# Fitting a nanobody to a Rieske domain

A tryptophan stands out on the target, a Rieske domain-containing protein from flowering plants (Mesangiospermae). It belongs to an aromatic patch beside a strand that pairs with the nanobody's third binding loop, CDR3.

Target sequence: MQGDPTYLVVENDKTLATYGINAVCTHLGCVVPWNKAENKFLCPCHGSQYNYQGKVVRGPAPLSLALAHADIDEGKVIFVPWAETDFRTGDAPWWS

Starting nanobody: EVQLVESGGGLVEAGGSLRLSCVASGLTSNTALMAWFRQVPGQEREFVSHIRWSGGSTYYADSVKGRFTISRDNAKNAMYLQMNELKPDDTAVYYCAALRLVATLPSGEIYILFWGQGTQVTVSS

Co-folded model of the target and the binder:
């Protein structure tokens, strides 16, 4: 969390809050940049792909990028682990 | 691509003032806001203040409201934090941060947060 590269996603749909996605690939830990041509996070190490919410859509990464709560406008930026159901998969969060 | 360099830290007596500077290289229209955070060893980084790059609106943590003023200078591509009435509790490493737009999609926007290297502020009693 502290020092990990983190993307912030701001959804246009007001039913979703702003959230963070840990940019560390779930395969072997490469940092995953955004690829503008593919509109995906595309890991340069082994080709894992994640959609804009950080959901894994192509291996070898086995798991979606970890979610975090984030809010810059509330007087602090805290990346608190997302403990709720992973809205991307319907499963419990693998990261905790 | 974006590099943030803080300066202006130092040792100051309680009640004194300091002005921190953050100079950004490579900063463009993609910057949504810039911010100051601070960190005491062993604690998480604490938000201090931000300024939106467009429109210039500002926001402050309650602990610094009324004592600190954030500002910017577009000509110098710089952000400042004027810190008045400093207290020992303000002692920390102060970090400049910038939030840059990475992508605009029909569903939303994606940003990345960049950090500077930090500048030490020490307030003696």
């Amino acid at each position: 969390m502290q020092g990990d590269p983190t993307y912030l996603v701001v959804e246009n749909d007001k039913t979703l809050a702003t959230y963070g996605i840990n940019a560390v690939c779930t395969h072997l830990g490469c940092v995953v940049p955004w690829n503008k041509a593919e509109n995906k996070f595309l890991c340069p190490c082994h080709g894992s792909q994640y959609n804009y919410q950080g959901k894994v859509v192509r291996g070898p990464a086995p798991l979606s990028l970890a979610l975090a709560h984030a809010d810059i406008d509330e007087g602090k930026v805290i990346f608190v682990p997302w403990a709720e159901t992973d809205f991307r998969t319907g499963d419990a969060p693998w990261w905790s | 691509e974006v590099q943030l360099v803080e300066s202006g830290g130092g040792l100051v007596e309680a009640g004194g003032s300091l002005r921190l500077s953050c100079v950004a290289s490579g900063l463009t229209s993609n910057t949504a806001l810039m911010a100051w955070f601070r960190q005491v060893p062993g604690q998480e980084r604490e938000f201090v203040s931000h300024i939106r790059w467009s429109g210039g609106s500002t926001y402050y943590a309650d602990s610094v409201k009324g004592r600190f003023t954030i500002s910017r200078d577009n000509a110098k591509n710089a952000m400042y934090l004027q810190m008045n009435e400093l207290k020992p509790d303000d002692t920390a490493v102060y970090y400049c941060a910038a939030l840059r737009l990475v992508a605009t999609l029909p569903s939303g926007e994606i940003y990345i947060l960049f950090w500077g290297q930090g500048t030490q502020v020490t307030v003696s009693s």

All structures here are computed, and every effect on binding is a prediction that no experiment has checked. Numbering runs sequentially along each chain. Mutations are always in the binder, and each variant is made from the working design, the best one so far.

## 1. S107G, E109P and I112V

Problem: What happens when glycine, proline and valine enter CDR3 together?

Solution: Predicted binding is much weaker. In the starting binder, Ser107 and Glu109 form backbone hydrogen bonds with target Asn12 and Val10, while Ile112 rests on target Tyr7. The variant cannot be placed reliably. Altered backbone flexibility may disturb the pairing, but no single mutation can be blamed.

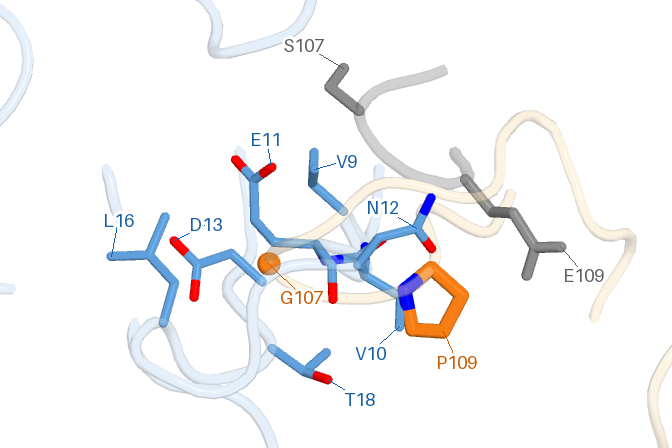
S107G and E109P, overlaid on the earlier pose near target Val10 and Asn12, with old side chains gray, new ones orange and target residues blue. Only one of the repeated predictions is pictured each time, with dashes for its possible hydrogen bonds; the description keeps to bonds found in a majority of the models.

## 2. I110F

Problem: How does an aromatic ring fare at CDR3 position 110?

Solution: It makes predicted binding much weaker. Binder Ile110 nestles among target Tyr7, Trp34, Phe41 and Tyr52, the aromatic patch. With phenylalanine, no dependable binding arrangement emerges, suggesting that shape matters here as well as hydrophobicity.

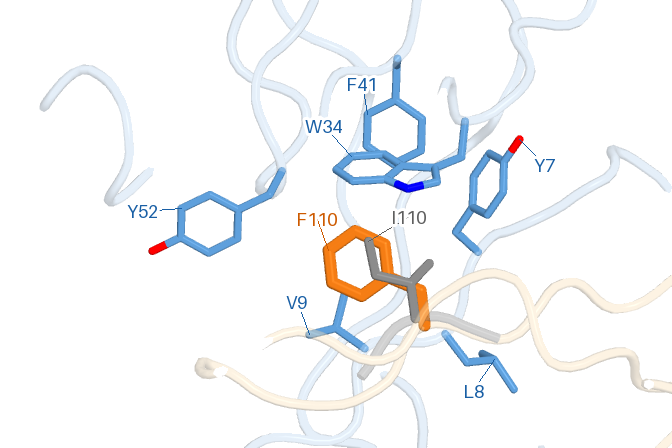
I110F with target Tyr7, Trp34, Phe41 and Tyr52.

## 3. L105R

Problem: What does a positive charge do in place of this CDR3 leucine?

Solution: Predicted binding is about the same, so the working design stays. Binder Leu105 touches target Trp34 and Tyr52. Arginine keeps only the latter, perhaps through its hydrocarbon stem. Binder Pro106 also loses its hydrogen bond to target Asn12, and binder Ser107 leaves target Tyr52, at little apparent cost.

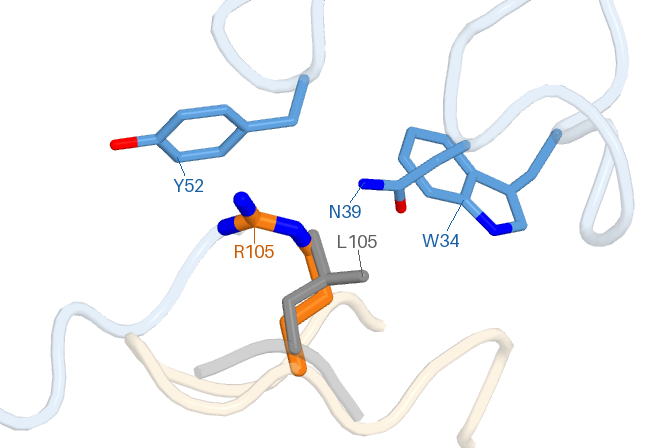
L105R with target Trp34, Asn39 and Tyr52.

## 4. L105D, E109I and Y111P

Problem: How does CDR3 respond to aspartate, isoleucine and proline?

Solution: The result is far weaker predicted binding. Binder Tyr111 normally pairs its backbone with target Leu8 and lies against target Val10, but this variant's placement is uncertain. Proline lacks both the aromatic ring and a backbone amide hydrogen, a plausible cause, though the charge at 105 could contribute.

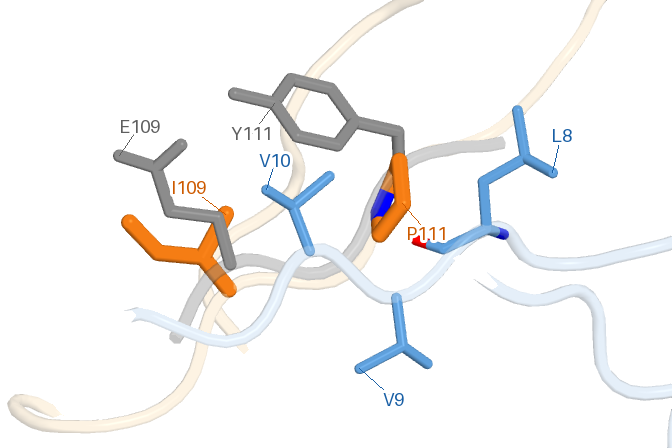
E109I and Y111P, overlaid on the earlier pose beside target Leu8, Val9 and Val10.

## 5. L33T and L113Y

Problem: What if a CDR1 leucine becomes threonine and a CDR3 leucine becomes tyrosine?

Solution: Binding is predicted to be weaker. Binder Leu113 only grazes target Thr6, whereas tyrosine bonds to its backbone and reaches target Leu8, Val77 and Phe79. However, binder Tyr59 and Leu99 lose target Gly75 and Leu8, respectively, which may offset those gains. Position 33 has no lasting contact either way.

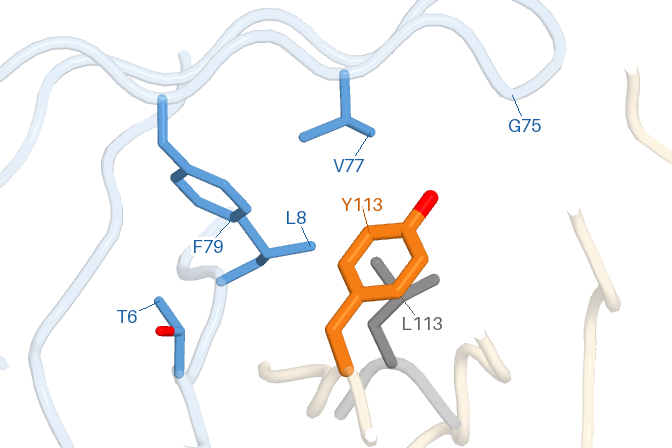
L113Y with target Thr6, Leu8, Val77 and Phe79.

## 6. A32L, S107D and E109R

Problem: What follows from enlarging a CDR1 residue while rearranging CDR3's charges?

Solution: Predicted binding is essentially unchanged, and the mutations are not kept. Binder positions 107 and 109 retain their bonds to target Asn12 and Val10, probably because these use backbone atoms. Position 32 stays without a steady partner.

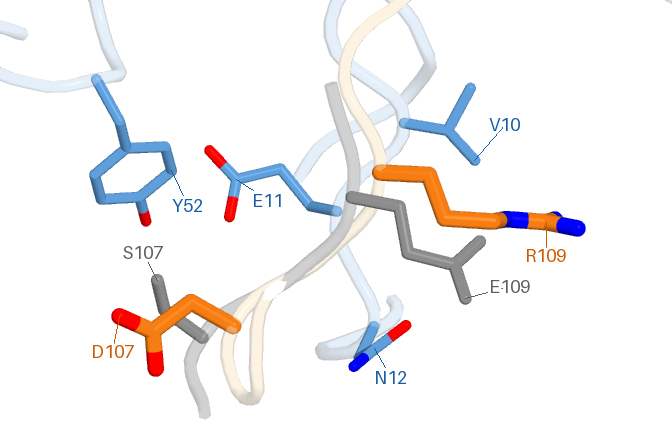
S107D and E109R with target Val10, Glu11, Asn12 and Tyr52.

## 7. Y59L, L105W and I110A

Problem: What happens when CDR2 loses a ring, position 105 grows and position 110 shrinks?

Solution: Predicted binding becomes weaker. The original binder residues meet target Glu74 and Gly75 (from position 59) and the aromatic patch (from 105 and 110). The variant has no trustworthy placement. Alanine may underfill the patch, but its effect is not isolated.

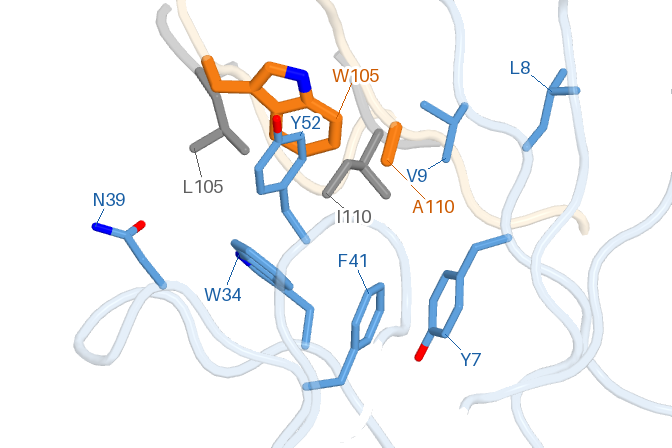
L105W and I110A with target Tyr7, Trp34, Phe41 and Tyr52.

## 8. Y59Q and S107Q

Problem: How does glutamine fare in both CDR2 and CDR3?

Solution: Predicted binding is stronger, and this becomes the working design. Binder Gln59 gives up tyrosine's contacts with target Glu74 and Gly75. Binder Gln107, like serine, bonds to target Asn12 and touches target Tyr52. Its longer side chain might cover that ring better, though the contacts alone do not explain the gain.

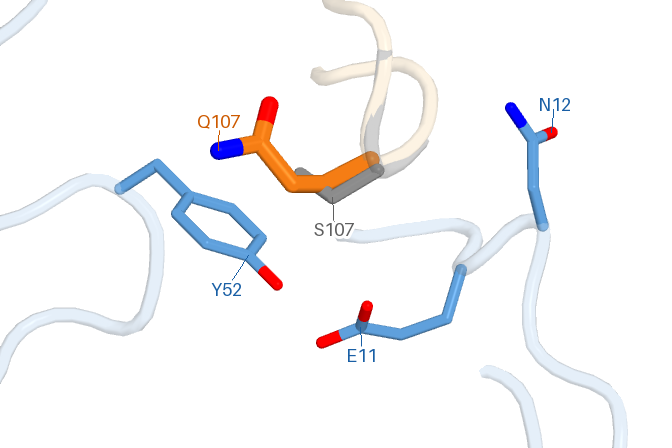
S107Q with target Glu11, Asn12 and Tyr52.

## 9. Q107G

Problem: What if position 107 has no side chain?

Solution: Weaker binding is predicted. The backbone bond to target Asn12 survives, but packing against target Tyr52 disappears, as does a contact between binder Arg45 and target Gln2. A side chain here probably contributes packing, loop stiffness or both.

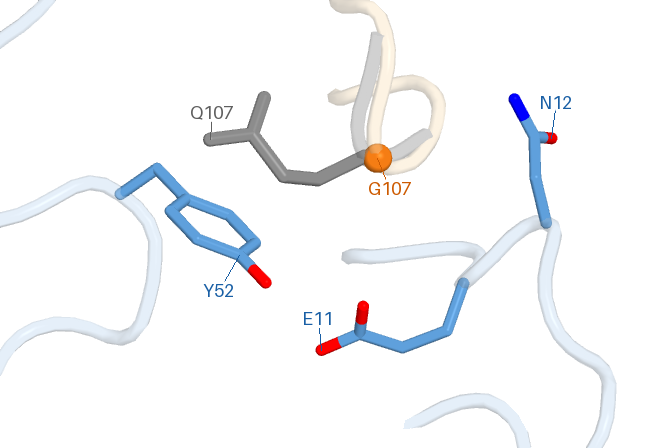
Q107G with target Glu11, Asn12 and Tyr52.

## 10. L99I, L105F and I110V

Problem: What comes of exchanging these hydrophobic CDR3 residues for others?

Solution: The exchange leaves predicted binding weaker. Binder Ile99 keeps target Leu8 and adds Ile72, but binder Phe105 loses target Trp34. Val110, a carbon shorter than isoleucine, retains only Tyr7 of the target's aromatic patch. Thinner coverage of that patch is a likely explanation.

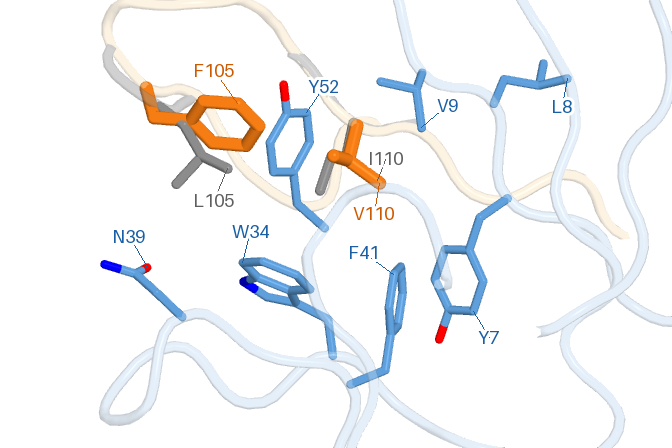
I110V and L105F with target Tyr7, Trp34, Phe41 and Tyr52.

## 11. Q59Y, L99V and E109V

Problem: What happens when tyrosine returns to CDR2 and two valines enter CDR3?

Solution: Together they give stronger predicted binding, and all are carried forward. Binder Tyr59 meets target Gly75 and Lys76, while Val99 only brushes target Leu8 and Ile72. Binder Val109 preserves the backbone bond to target Val10. Valine's preference for strands may help, but the credit cannot be divided.

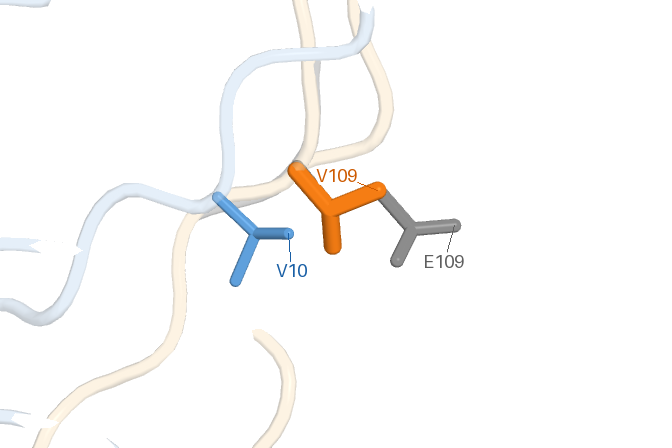
E109V with target Val10.

## 12. Y59Q, Q107H and V109F

Problem: How does removing a ring from CDR2 while adding rings to CDR3 play out?

Solution: Predicted binding holds level, and the working design stands. Binder Gln59 loses tyrosine's packing and just skims target Glu74, and binder Tyr111 stops packing against target Leu8. His107 and Phe109 preserve the binder's backbone pairing, and histidine still touches target Tyr52, suggesting some freedom at these positions.

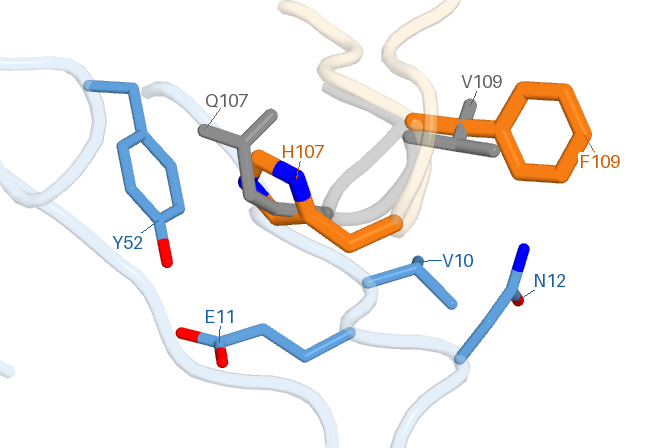
Q107H and V109F with target Val10, Asn12 and Tyr52.

## 13. L105A, G108H and L113F

Problem: What if CDR3 shrinks at 105 and grows at 108 and 113?

Solution: Predicted binding is far weaker. Binder Ala105 loses target Trp34 and Tyr52, and binder His108 takes up that tyrosine as Gln107 leaves it. Binder Tyr111 also loses target Val10.

In the working design, Leu113 already bonds to target Thr6 and touches Phe79. Phenylalanine adds target Leu8 and Val77, and contacts appear elsewhere with target Pro5 and Glu74. These gains apparently cannot make up for the disturbed loop.

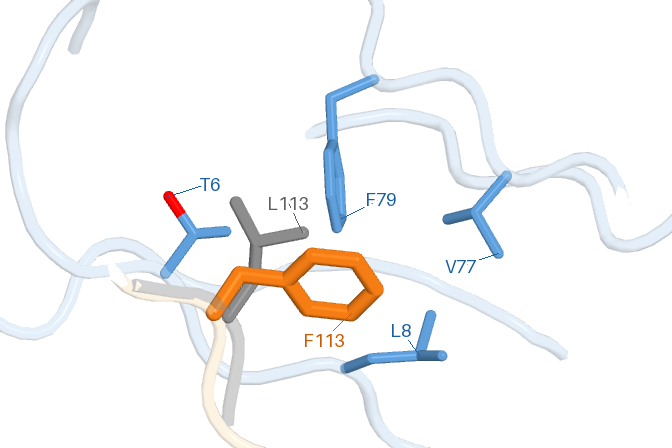
L113F with target Thr6, Leu8, Val77 and Phe79.

## 14. Q107D

Problem: What does aspartate do at 107 on its own?

Solution: Compared with glutamine, it gives weaker predicted binding. Contacts with target Asn12 and Tyr52 persist, so they offer no explanation. The shorter reach or a charge near target Glu11 may matter. In variant 6, aspartate replaces serine and comes with other mutations, a different comparison.

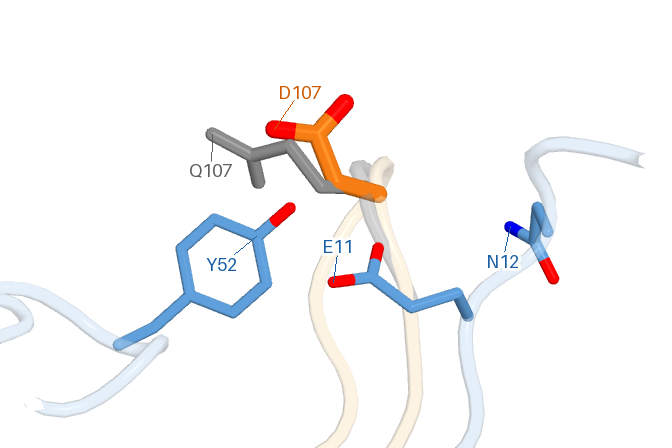
Q107D with target Glu11, Asn12 and Tyr52.

## 15. R52H, Q107M and I110F

Problem: How does histidine in CDR2 combine with methionine and phenylalanine in CDR3?

Solution: Much weaker binding is predicted. Binder Phe110 trades target Tyr7 for Val9 and Tyr52, binder Met107 loses the bond to target Asn12, and binder Leu105 leaves target Tyr52. Neither residue at binder position 52 makes steady contact. The bulky ring may displace the loop, consistent with variant 2.

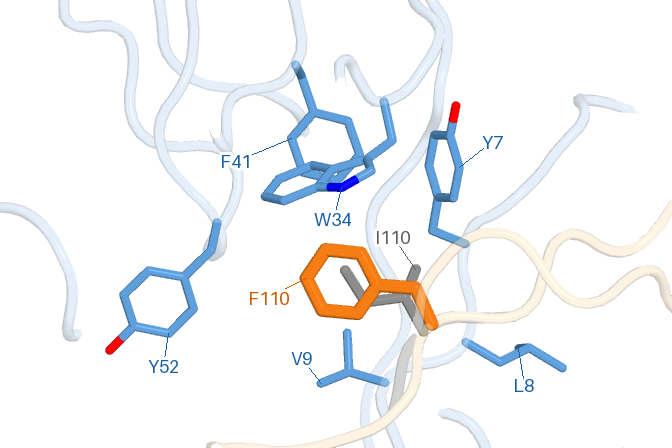
I110F with target Tyr7, Val9, Trp34, Phe41 and Tyr52.

## 16. Q107G, V109P and L113I

Problem: What do glycine, proline and isoleucine do along CDR3?

Solution: They make predicted binding much weaker. Each position keeps its backbone bond, and binder Ile113 swaps target Phe79 for Leu8. But binder residues 106, 107, 110 and 111 lose target Asn12, Tyr52, Phe41 and Val10, respectively. Despite new packing by binder Pro109 and Phe114, the loop seems to fit less well.

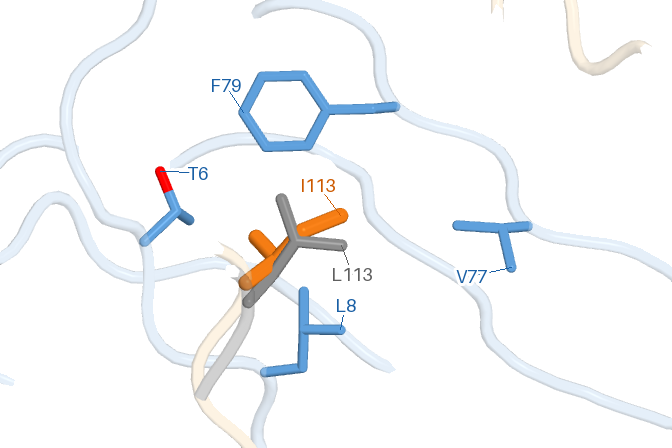
L113I with target Thr6, Leu8, Val77 and Phe79.

## 17. Y111R

Problem: What happens when arginine replaces this CDR3 tyrosine?

Solution: Predicted binding turns far weaker. Besides pairing with the strand, binder Tyr111 covers target Leu8, Val10 and Ile72 in the working design. Arginine yields no reliable complex, plausibly because a flexible, charged side chain suits this hydrophobic surface poorly.

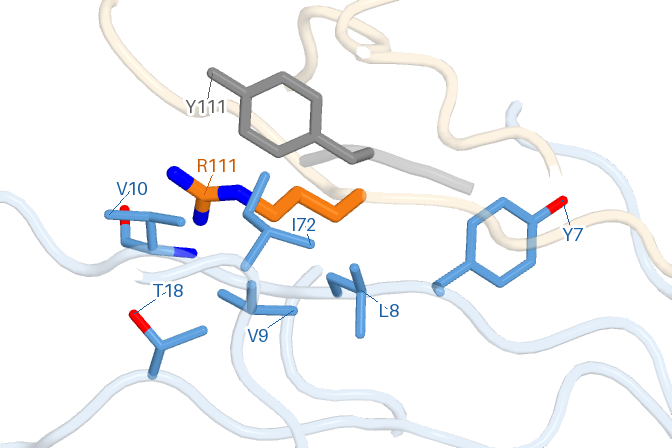
Y111R, overlaid on the earlier pose near target Leu8, Val10 and Ile72.

## 18. L33G, Y59N and I112Y

Problem: What if side chains shrink in CDR1 and CDR2 while one grows in CDR3?

Solution: This combination has weaker predicted binding. Binder Tyr112 keeps target Tyr7 and adds Pro5 and Thr6. However, binder Asn59 loses the packing against target Gly75 and Lys76, and binder Trp115 leaves target Gly3. Glycine at 33 might also loosen CDR1, so the cause remains open.

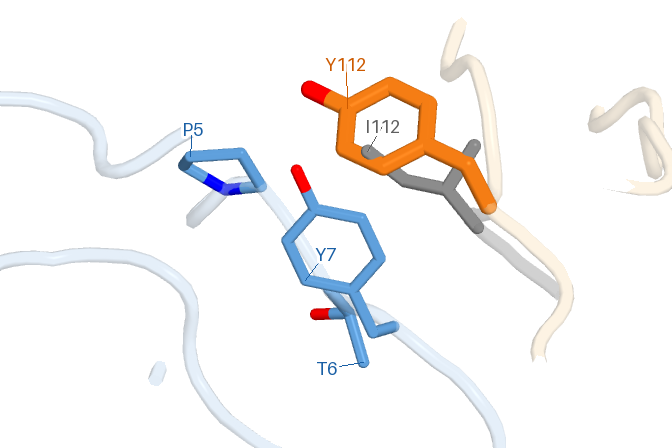
I112Y with target Pro5, Thr6 and Tyr7.

## 19. R52Y

Problem: What happens when tyrosine replaces this CDR2 arginine?

Solution: Predicted binding is much stronger, and the mutation is kept. Binder Arg52 has no steady partner despite the target's acidic loop nearby. Tyrosine hydrogen-bonds to target Asp73 and the backbone of Glu74, and lies against Glu74. Binder Leu33, Phe37 and His50 now reach target Ile72, although binder Tyr111 stops packing against target Leu8. The rigid ring and its hydroxyl may seat this whole face more closely.

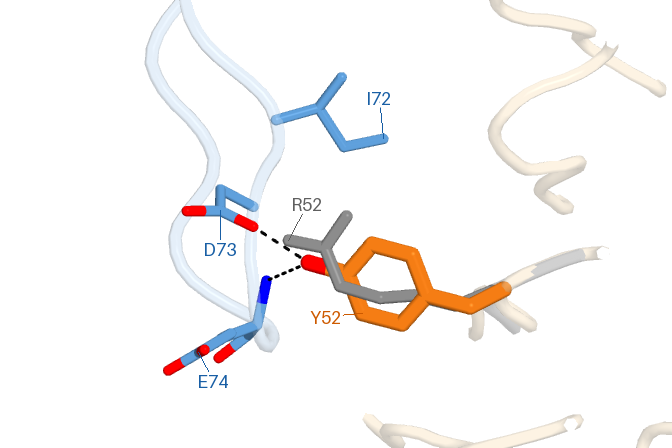
R52Y with target Ile72, Asp73 and Glu74.

## What this target wants from a binder

Variant 19 is the best overall. It carries R52Y, L99V, S107Q and E109V, and its predicted binding is much stronger than the starting design's, with a confidently modeled interface.

Final nanobody: EVQLVESGGGLVEAGGSLRLSCVASGLTSNTALMAWFRQVPGQEREFVSHIYWSGGSTYYADSVKGRFTISRDNAKNAMYLQMNELKPDDTAVYYCAAVRLVATLPQGVIYILFWGQGTQVTVSS

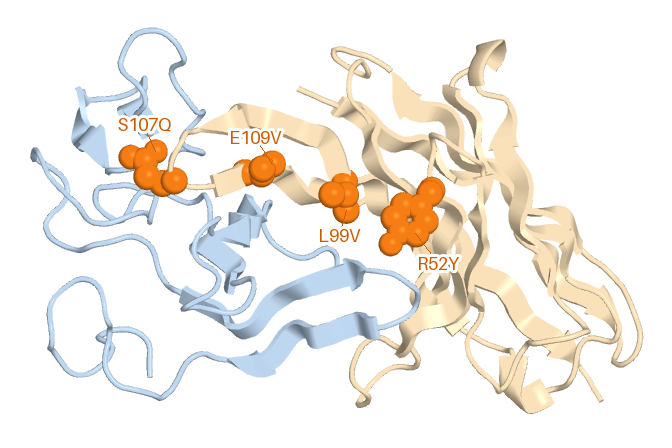
The final complex, with the target pale blue, the binder pale orange and side chains that differ from the start as orange spheres.

The predictions favor a CDR3 whose backbone at 107, 109, 111 and 113 pairs with target Asn12, Val10, Leu8 and Thr6. On that frame, they favor isoleucine at 110 against the aromatic patch, tyrosine at 111 over target Val10, and side chains at 105 and 107 that reach target Tyr52, such as leucine and glutamine. Position 109 accepts varied chemistry. Around target Ile72 to Val77, they favor tyrosine at binder position 52, supported by binder Leu33, Phe37, Phe47, His50 and Tyr59.

Single mutations argue against phenylalanine at 110, arginine at 111, and glycine or aspartate in place of Gln107. New prolines in the paired strand, smaller residues at 110 and aromatic rings at 113 also accompany weaker predicted binding, although each appears only alongside other mutations.